Student: How does a binder grip a surface where greasy side chains lie among charged and polar ones?

Tutor: It must cover the greasy parts without stranding polar groups away from water. That is the problem on this NGG1p interacting factor NIF3, from Candidatus Lambdaproteobacteria, where the site spans helices and a loop. Every structure and binding effect here is a presumably reasonable guess from a prediction model, not a measurement.

Student: The target, possibly one domain of the protein, is: MVKLICYCPPEAEELILQTLGDLGVGQFGLYDHWSLSSEVTETFRPLEGANPSKGKLGRLSRVQSRRLEFQCAKADYLRLVEAIKQVHPYQTPAIEVWALLYP

The starting design, an 85-residue minibinder, is: SGNRVLSAREMRYYKTVINKFIQSIAKFVDTSEFVKMLKEAKSAAQLAKVVRKMYEKLKASGHDSENAFLLKLLLRILERLLLAQ

Predicted complex (target, then binder):
């Protein structure tokens, strides 16, 4: 199993959750579409040449984002990362994949 | 379901995502009509019309197996947009 973590703006959250759930993510016994989420503050400074959807060039920005956590089979993570990218508003979304030693 | 107007943030989000789909299907179908329709869209209903036409054209292209994934995602987006109108 791997932990799959995605950071997104609030308006993208529901479609990402539904997309991954429809692909079989979060199925545990009599439940499906299971995920964990939290609110986080992203901090960044857009550099010259950026075309930011948030923040201003040369200024340190703080924006509220959603941190979405999923669990999936190791064999599936590339397919799921590509699915997230397809429905994510950013060109290069922050996505992490972590190997799970336990459960 | 809700019949609500999309916020400016939601409209920008959907336009960005639908444009990603336009780029992904461009090697299978001519997308020039979708680019124009997307630019002019101002409501969830108009966005749903774009997505529905994209789905139908991609499905009609004869590349269903290669695009099963994109077709499934297009239907999910369509469902979201229909719930929002």
């Amino acid at each position: 199993m791997v932990k799959l973590i995605c950071y997104c703006p609030p308006e993208a959250e529901e479609l990402i959750l539904q997309t991954l759930g429809d692909l079989g993510v979060g199925q545990f016994g009599l439940y499906d579409h299971w995920s964990l989420s939290s609110e986080v503050t992203e901090t960044f400074r857009p550099l010259e040449g950026a075309n930011p959807s948030k923040g201003k060039l040369g200024r340190l920005s703080r924006v509220q984002s959603r941190r979405l956590e999923f669990q999936c089979a190791k064999a599936d993570y590339l397919r799921l990362v590509e699915a997230i990218k397809q429905v994510h508003p950013y060109q290069t979304p922050a996505i992490e994949v972590w190997a799970l030693l336990y459960p | 379901s809700g019949n609500r107007v999309l916020s400016a943030r939601e409209m920008r989000y959907y336009k960005t995502v639908i444009n990603k789909f336009i780029q992904s299907i461009a090697k299978f179908v001519d997308t020039s009509e979708f680019v124009k329709m997307l630019k002019e869209a101002k409501s969830a209903a108009q966005l749903a019309k774009v997505v529905r036409k994209m789905y139908e054209k991609l499905k009609a292209s004869g590349h269903d197996s290669e695009n099963a994934f994109l077709l499934k995602l297009l239907l999910r987006i369509l469902e979201r947009l229909l719930l929002a109108q």

Tutor: It meets the target through helices 1 and 4. Each new design is compared with the working design, the best so far.

Student: What does K72N in helix 4 do?

Tutor: It is expected to help. The lysine lies against target D22 and hydrogen-bonds to its backbone, while asparagine only grazes it. Binder F69 gains contact with target Q86, and binder R9 loses its salt bridge to target E11. These changes don't clearly explain the gain, but K72N enters the working design.

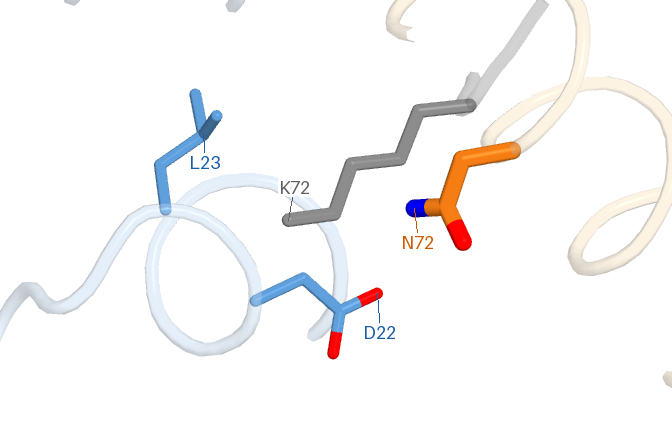
K72N near target D22 and L23, with the old side chain gray, the new one orange and the target's residues blue. Throughout, dashed lines are the polar contacts of just the one model drawn; the text goes by what most predictions agree on, which may be fewer bonds.

Student: And R9E, Y13R, L73F and R80M?

Tutor: They are predicted to be very damaging, leaving no reliable placement on the target. Binder Y13 normally covers target E11, A12 and P89 and hydrogen-bonds to the V87 backbone. Losing that ring may matter, as may putting glutamate near target E11, but neither is tested alone.

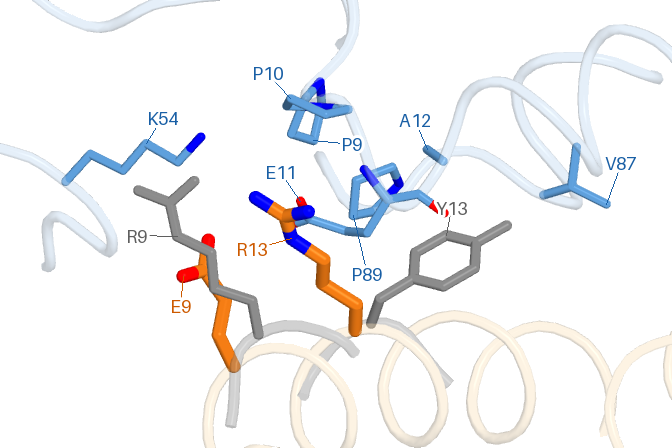
Y13R and R9E overlaid on the earlier pose, near target E11, A12, V87 and P89.

Student: What about R9A, S24V, I77M and R80L?

Tutor: The set is predicted to be harmless but no better, so it is left behind. Valine cannot keep serine's hydrogen bond to target Q86, and methionine only brushes target L15. Leucine preserves arginine's contact with target E14 and L15, suggesting that a carbon chain suffices there. Binder N72 gains a hydrogen bond to target D22, perhaps offsetting some losses.

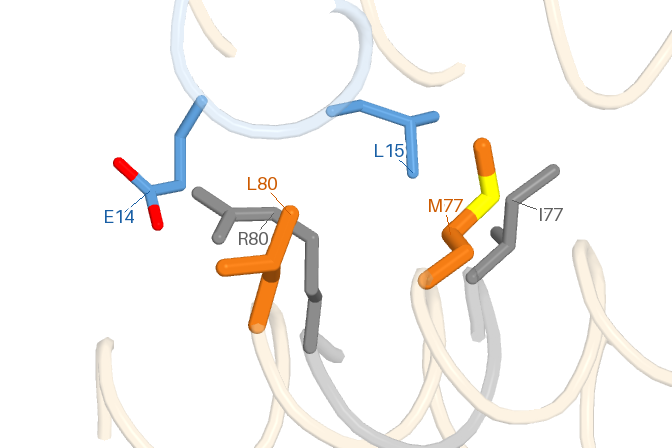
R80L and I77M beside target E14 and L15.

Student: How do L47M in helix 3 and N72L fare?

Tutor: The calculation strongly disfavors them and finds no trustworthy complex. Binder L47 has no steady target contact and N72 hardly reaches target D22, so lost contacts don't explain it.

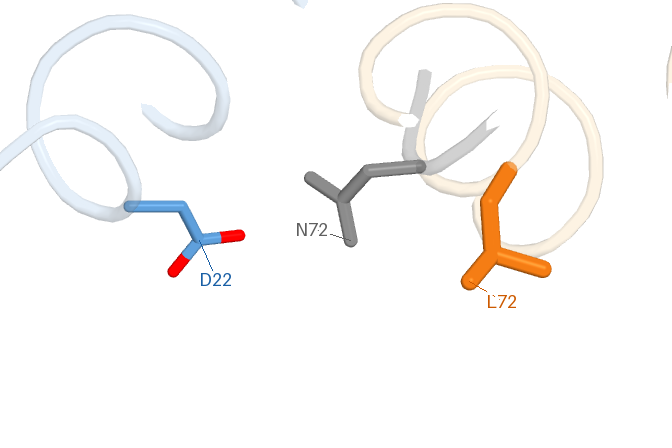
N72L beside target D22.

Student: What of L81H alone, late in helix 4?

Tutor: It is predicted to diminish binding. Neither side chain steadily touches the target, so the effect seems indirect. Binder F69 leaves target A83 and Q86, while binder R80 trades its packing against target E14 for a salt bridge.

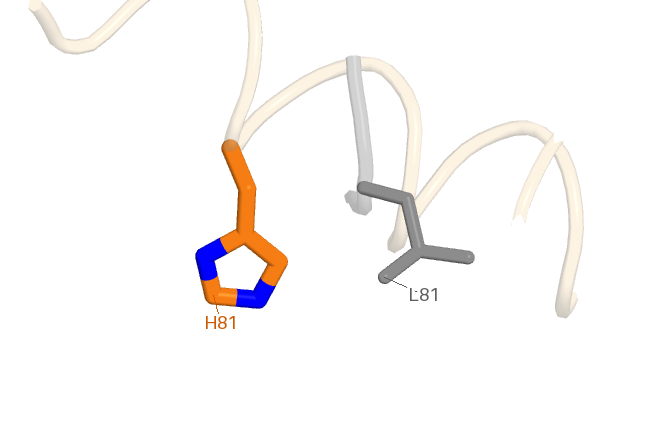
L81H, with the old binder overlaid on the new pose and no target residue near enough to draw.

Student: And V17L, K20Q, F21S and R76K?

Tutor: They are expected to hurt badly, and the binder's position becomes uncertain. Binder V17 and F21 ordinarily cover target V87, while binder K20 hydrogen-bonds to the backbone of target K85, H88 and Y90. Lysine's amine suits carbonyls exposed at a helix end, and shorter, neutral glutamine may not substitute. No single mutation can be blamed, though.

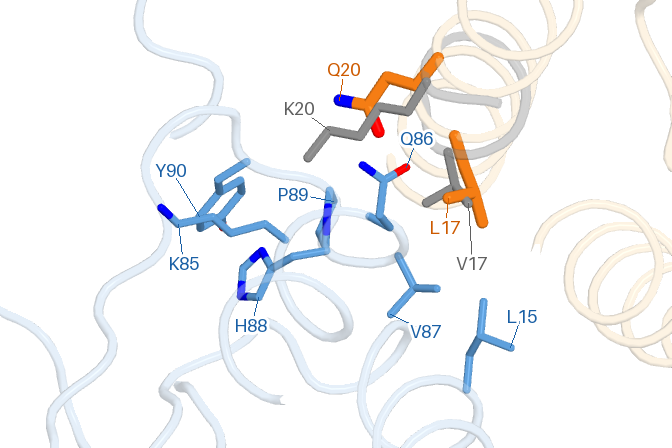
K20Q and V17L near target K85 through Y90.

Student: What comes of V29I, Q46E, L70F and L73T?

Tutor: This combination is predicted to boost binding and becomes the working design. Binder positions 29, in a loop, and 46, in helix 3, make no steady target contact. Phenylalanine offers target Q86 a broader face than leucine did. The smaller threonine gives up leucine's packing against target T19 and Q86, just skimming T19 and V87. Binder F69 now reaches target T19, and binder N72 hydrogen-bonds to target D22. The credit belongs to the group.

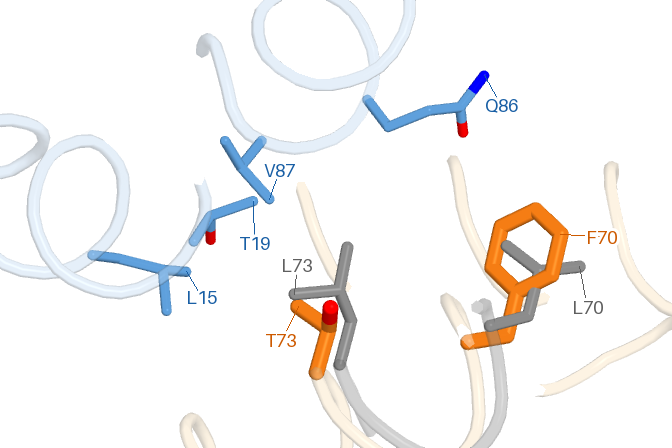
L73T and L70F near target L15, T19, Q86 and V87.

Student: What does F21E do in helix 1?

Tutor: It is predicted to be very harmful, with no dependable binding arrangement. Phenylalanine rests against target Q86 and V87. Glutamate removes that cover and brings a charge beside a greasy valine, where shedding water is probably costly.

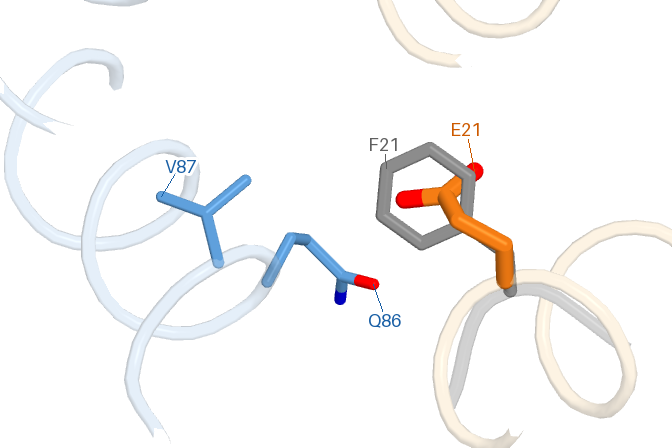
F21E overlaid on the earlier pose, near target Q86 and V87.

Student: And S32K, F69R, F70L and T73L?

Tutor: The calculation disfavors them. Binder position 32 makes no steady contact either way. Arginine swaps phenylalanine's coverage of target T19, L23, A83 and Q86 for a salt bridge and backbone hydrogen bond with D22, while binder R76 loses its own bridge there. The restored leucines settle around target L15, Q18 and T19. The new contacts may not repay the nonpolar surface uncovered.

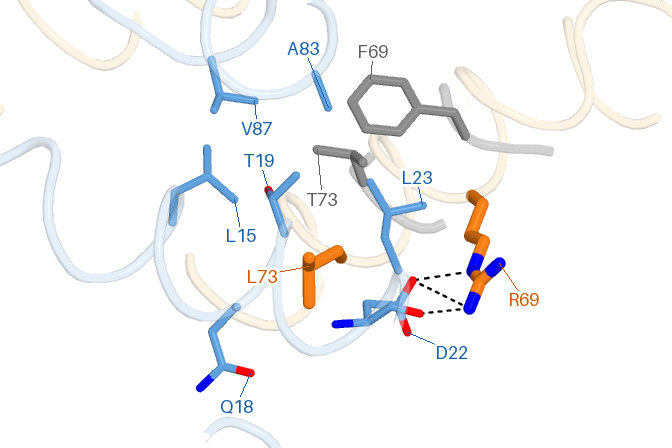
F69R and T73L near target L15, T19, D22, L23 and A83.

Student: How about R9K with F21Y?

Tutor: The pair is predicted to diminish binding sharply. Binder R9 bridges to target E11 in the working design, whereas lysine scarcely reaches it. Tyrosine hydrogen-bonds to the target Q86 backbone but leaves V87, and binder S24 and F70 lose their Q86 contacts. Even modest substitutions can apparently unsettle neighbors, though either could be responsible.

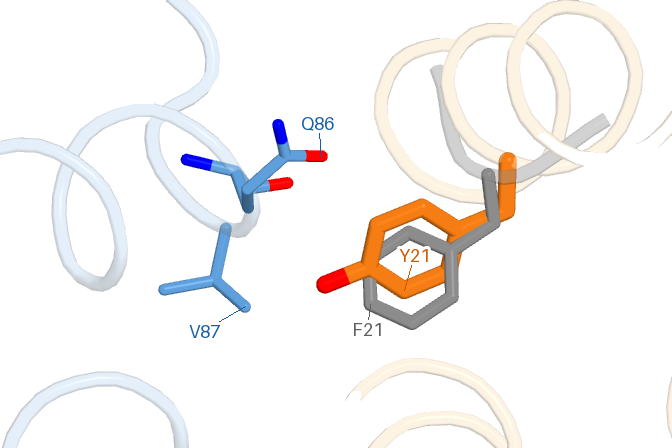
F21Y beside target Q86 and V87.

Student: What happens with R9P, Y13L, K20S and F69L?

Tutor: They are expected to hurt greatly, and no convincing complex emerges. Proline cannot bridge to target E11, leucine lacks tyrosine's hydroxyl for the target V87 backbone, and serine is probably too short to replace lysine. Binder position 69 loses its ring too, so there are several plausible causes.

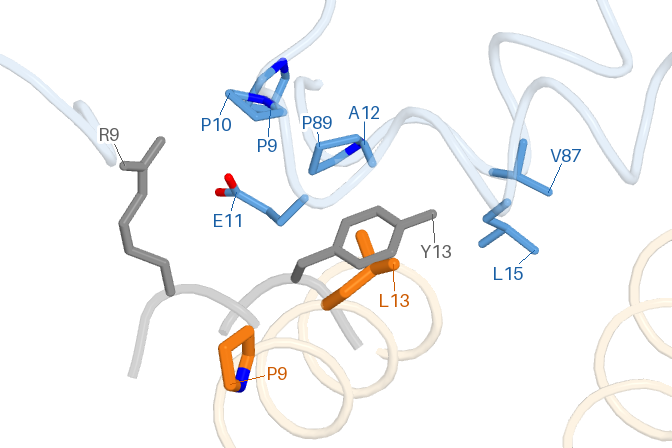
Y13L and R9P near target E11, A12, L15 and P89.

Student: And F21H with R76K?

Tutor: They are predicted to be tolerated, with no gain, so the working design stands. Histidine keeps a flat ring against target Q86, though it loses V87. Lysine retains the salt bridge to target D22 and adds packing there and at L15, which may compensate.

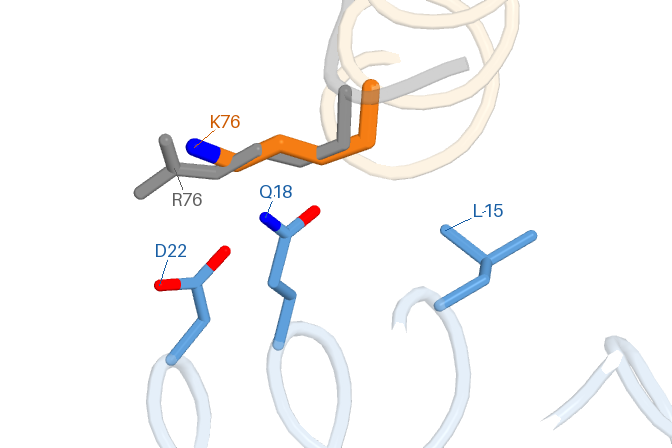
R76K near target L15, Q18 and D22.

Student: What about F69Y and R76Y?

Tutor: Together they are predicted to be severely damaging. Of phenylalanine's contacts with target T19, L23, A83 and Q86, tyrosine keeps only A83, perhaps because its hydroxyl suits that patch poorly. The other tyrosine lies against target L15 and Q18 but cannot replace arginine's salt bridge to D22.

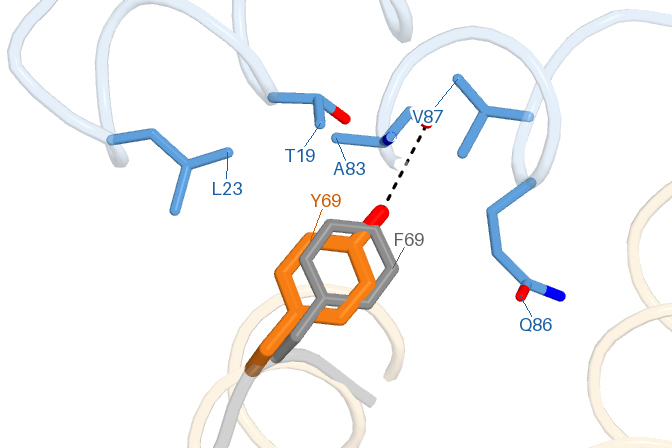
F69Y near target T19, L23, A83, Q86 and V87.

Student: How do Y13H, F21L, T73S and R76E fare?

Tutor: They are strongly disfavored by the calculation, which cannot place the binder with confidence. Both helix 1 mutations shrink side chains that meet target V87, and serine trims a marginal contact. Glutamate replaces the positive partner of target D22 with a like charge. Their separate effects are unknown.

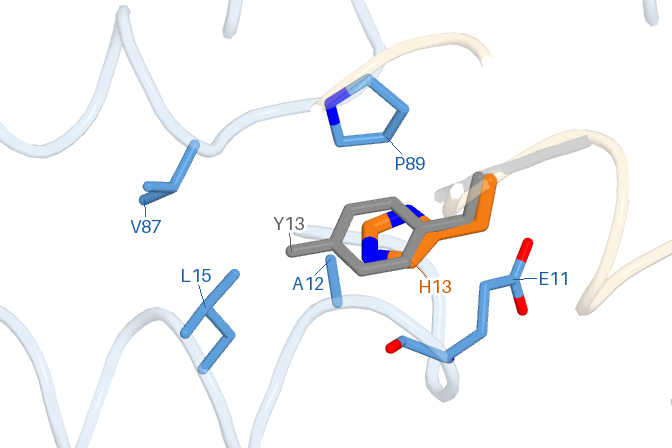
Y13H overlaid on the earlier pose, near target E11, A12, V87 and P89.

Student: What about N72L with L81H?

Tutor: The pair is predicted to be advantageous and joins the working design. Leucine gives up asparagine's hydrogen bond to target D22, and the binder shifts. Histidine now rests against target E14 and L15, where the old leucine had no steady contact. Binder F69 leaves target T19, L23 and A83, while binder F70 gains target R79, E82 and A83. Both mutations appeared in poorer designs earlier, so their value seems to depend on each other or on the intervening changes.

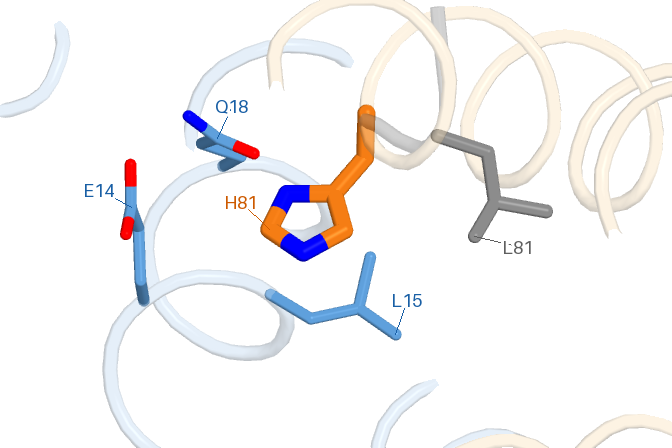
L81H near target E14, L15 and Q18, with the old binder overlaid on the new pose.

Student: And F28Y with T73R?

Tutor: They are predicted to be harmless, without improvement, and are not kept. Binder position 28, in helix 1, has no steady contact with either ring. Threonine only skims target L23, whereas arginine lies against it and hydrogen-bonds to the D22 backbone. Added contacts need not mean a better design.

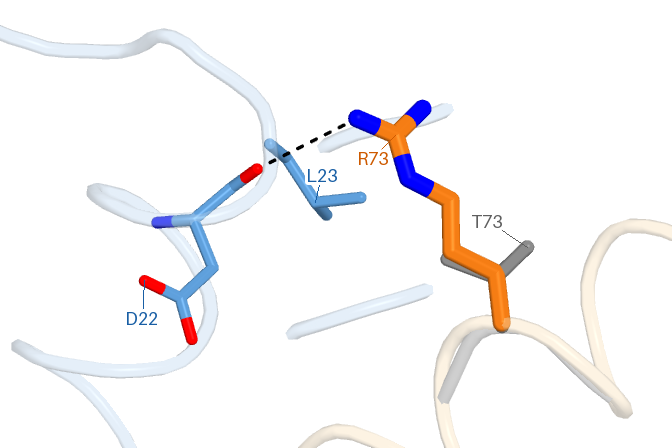
T73R beside target D22 and L23.

Student: What does L74N do in helix 4?

Tutor: It is predicted to be tolerated, but brings no advantage and is not adopted. Leucine fits against target L23, A83 and Q86, while polar asparagine only brushes T19, L23 and A83. Binder F70 gains target Q86 and loses R79, which might compensate, but the contacts don't fully explain the tolerance.

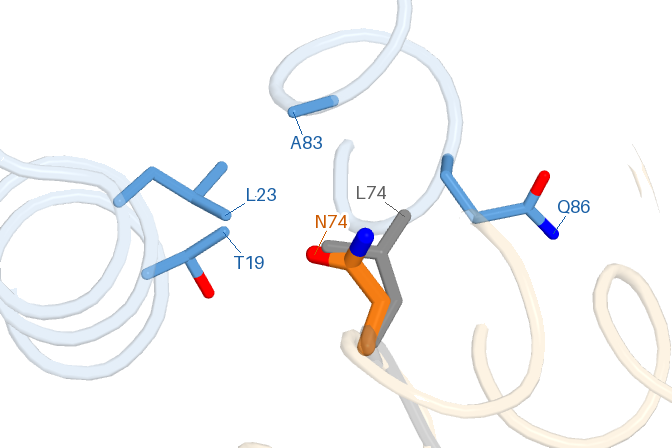
L74N near target T19, L23, A83 and Q86.

Student: Which design is best overall?

Tutor: The one carrying V29I, Q46E, L70F, K72L, L73T and L81H. It is strongly favored over the start, with a confidently predicted interface.

Its sequence is: SGNRVLSAREMRYYKTVINKFIQSIAKFIDTSEFVKMLKEAKSAAELAKVVRKMYEKLKASGHDSENAFFLLTLLRILERHLLAQ

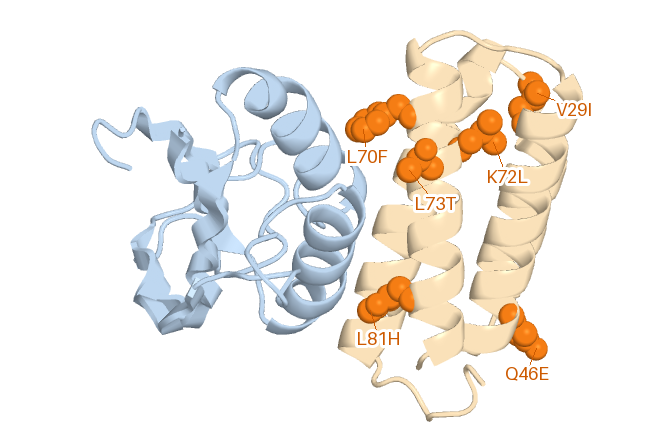
The final complex, with the target pale blue, the binder pale orange and side chains differing from the start as orange spheres.

Student: So what does this target want from a binder?

Tutor: The predictions favor keeping helix 1 against the target's helix end and loop. Binder Y13 supplies a ring for target A12 and P89 and a hydrogen bond to V87. Binder K20 supplies a long, positive donor for the backbone of target K85, H88 and Y90, and binder V17 and F21 give target V87 nonpolar cover. Evidence for Y13, V17 and K20 comes only from contacts and grouped mutations.

On helix 4, they favor mostly nonpolar coverage, with some flexibility. Binder F70 meets target R79, E82 and A83, while binder L74, I77 and L78 cover the stretch around target L15, T19 and L23. Binder H81 sets a ring against target E14 and L15, though only in the shifted pose.

Avoid a negative charge at binder position 21, and be wary of replacing several helix 1 contacts at once or trading broad packing for an isolated polar bond.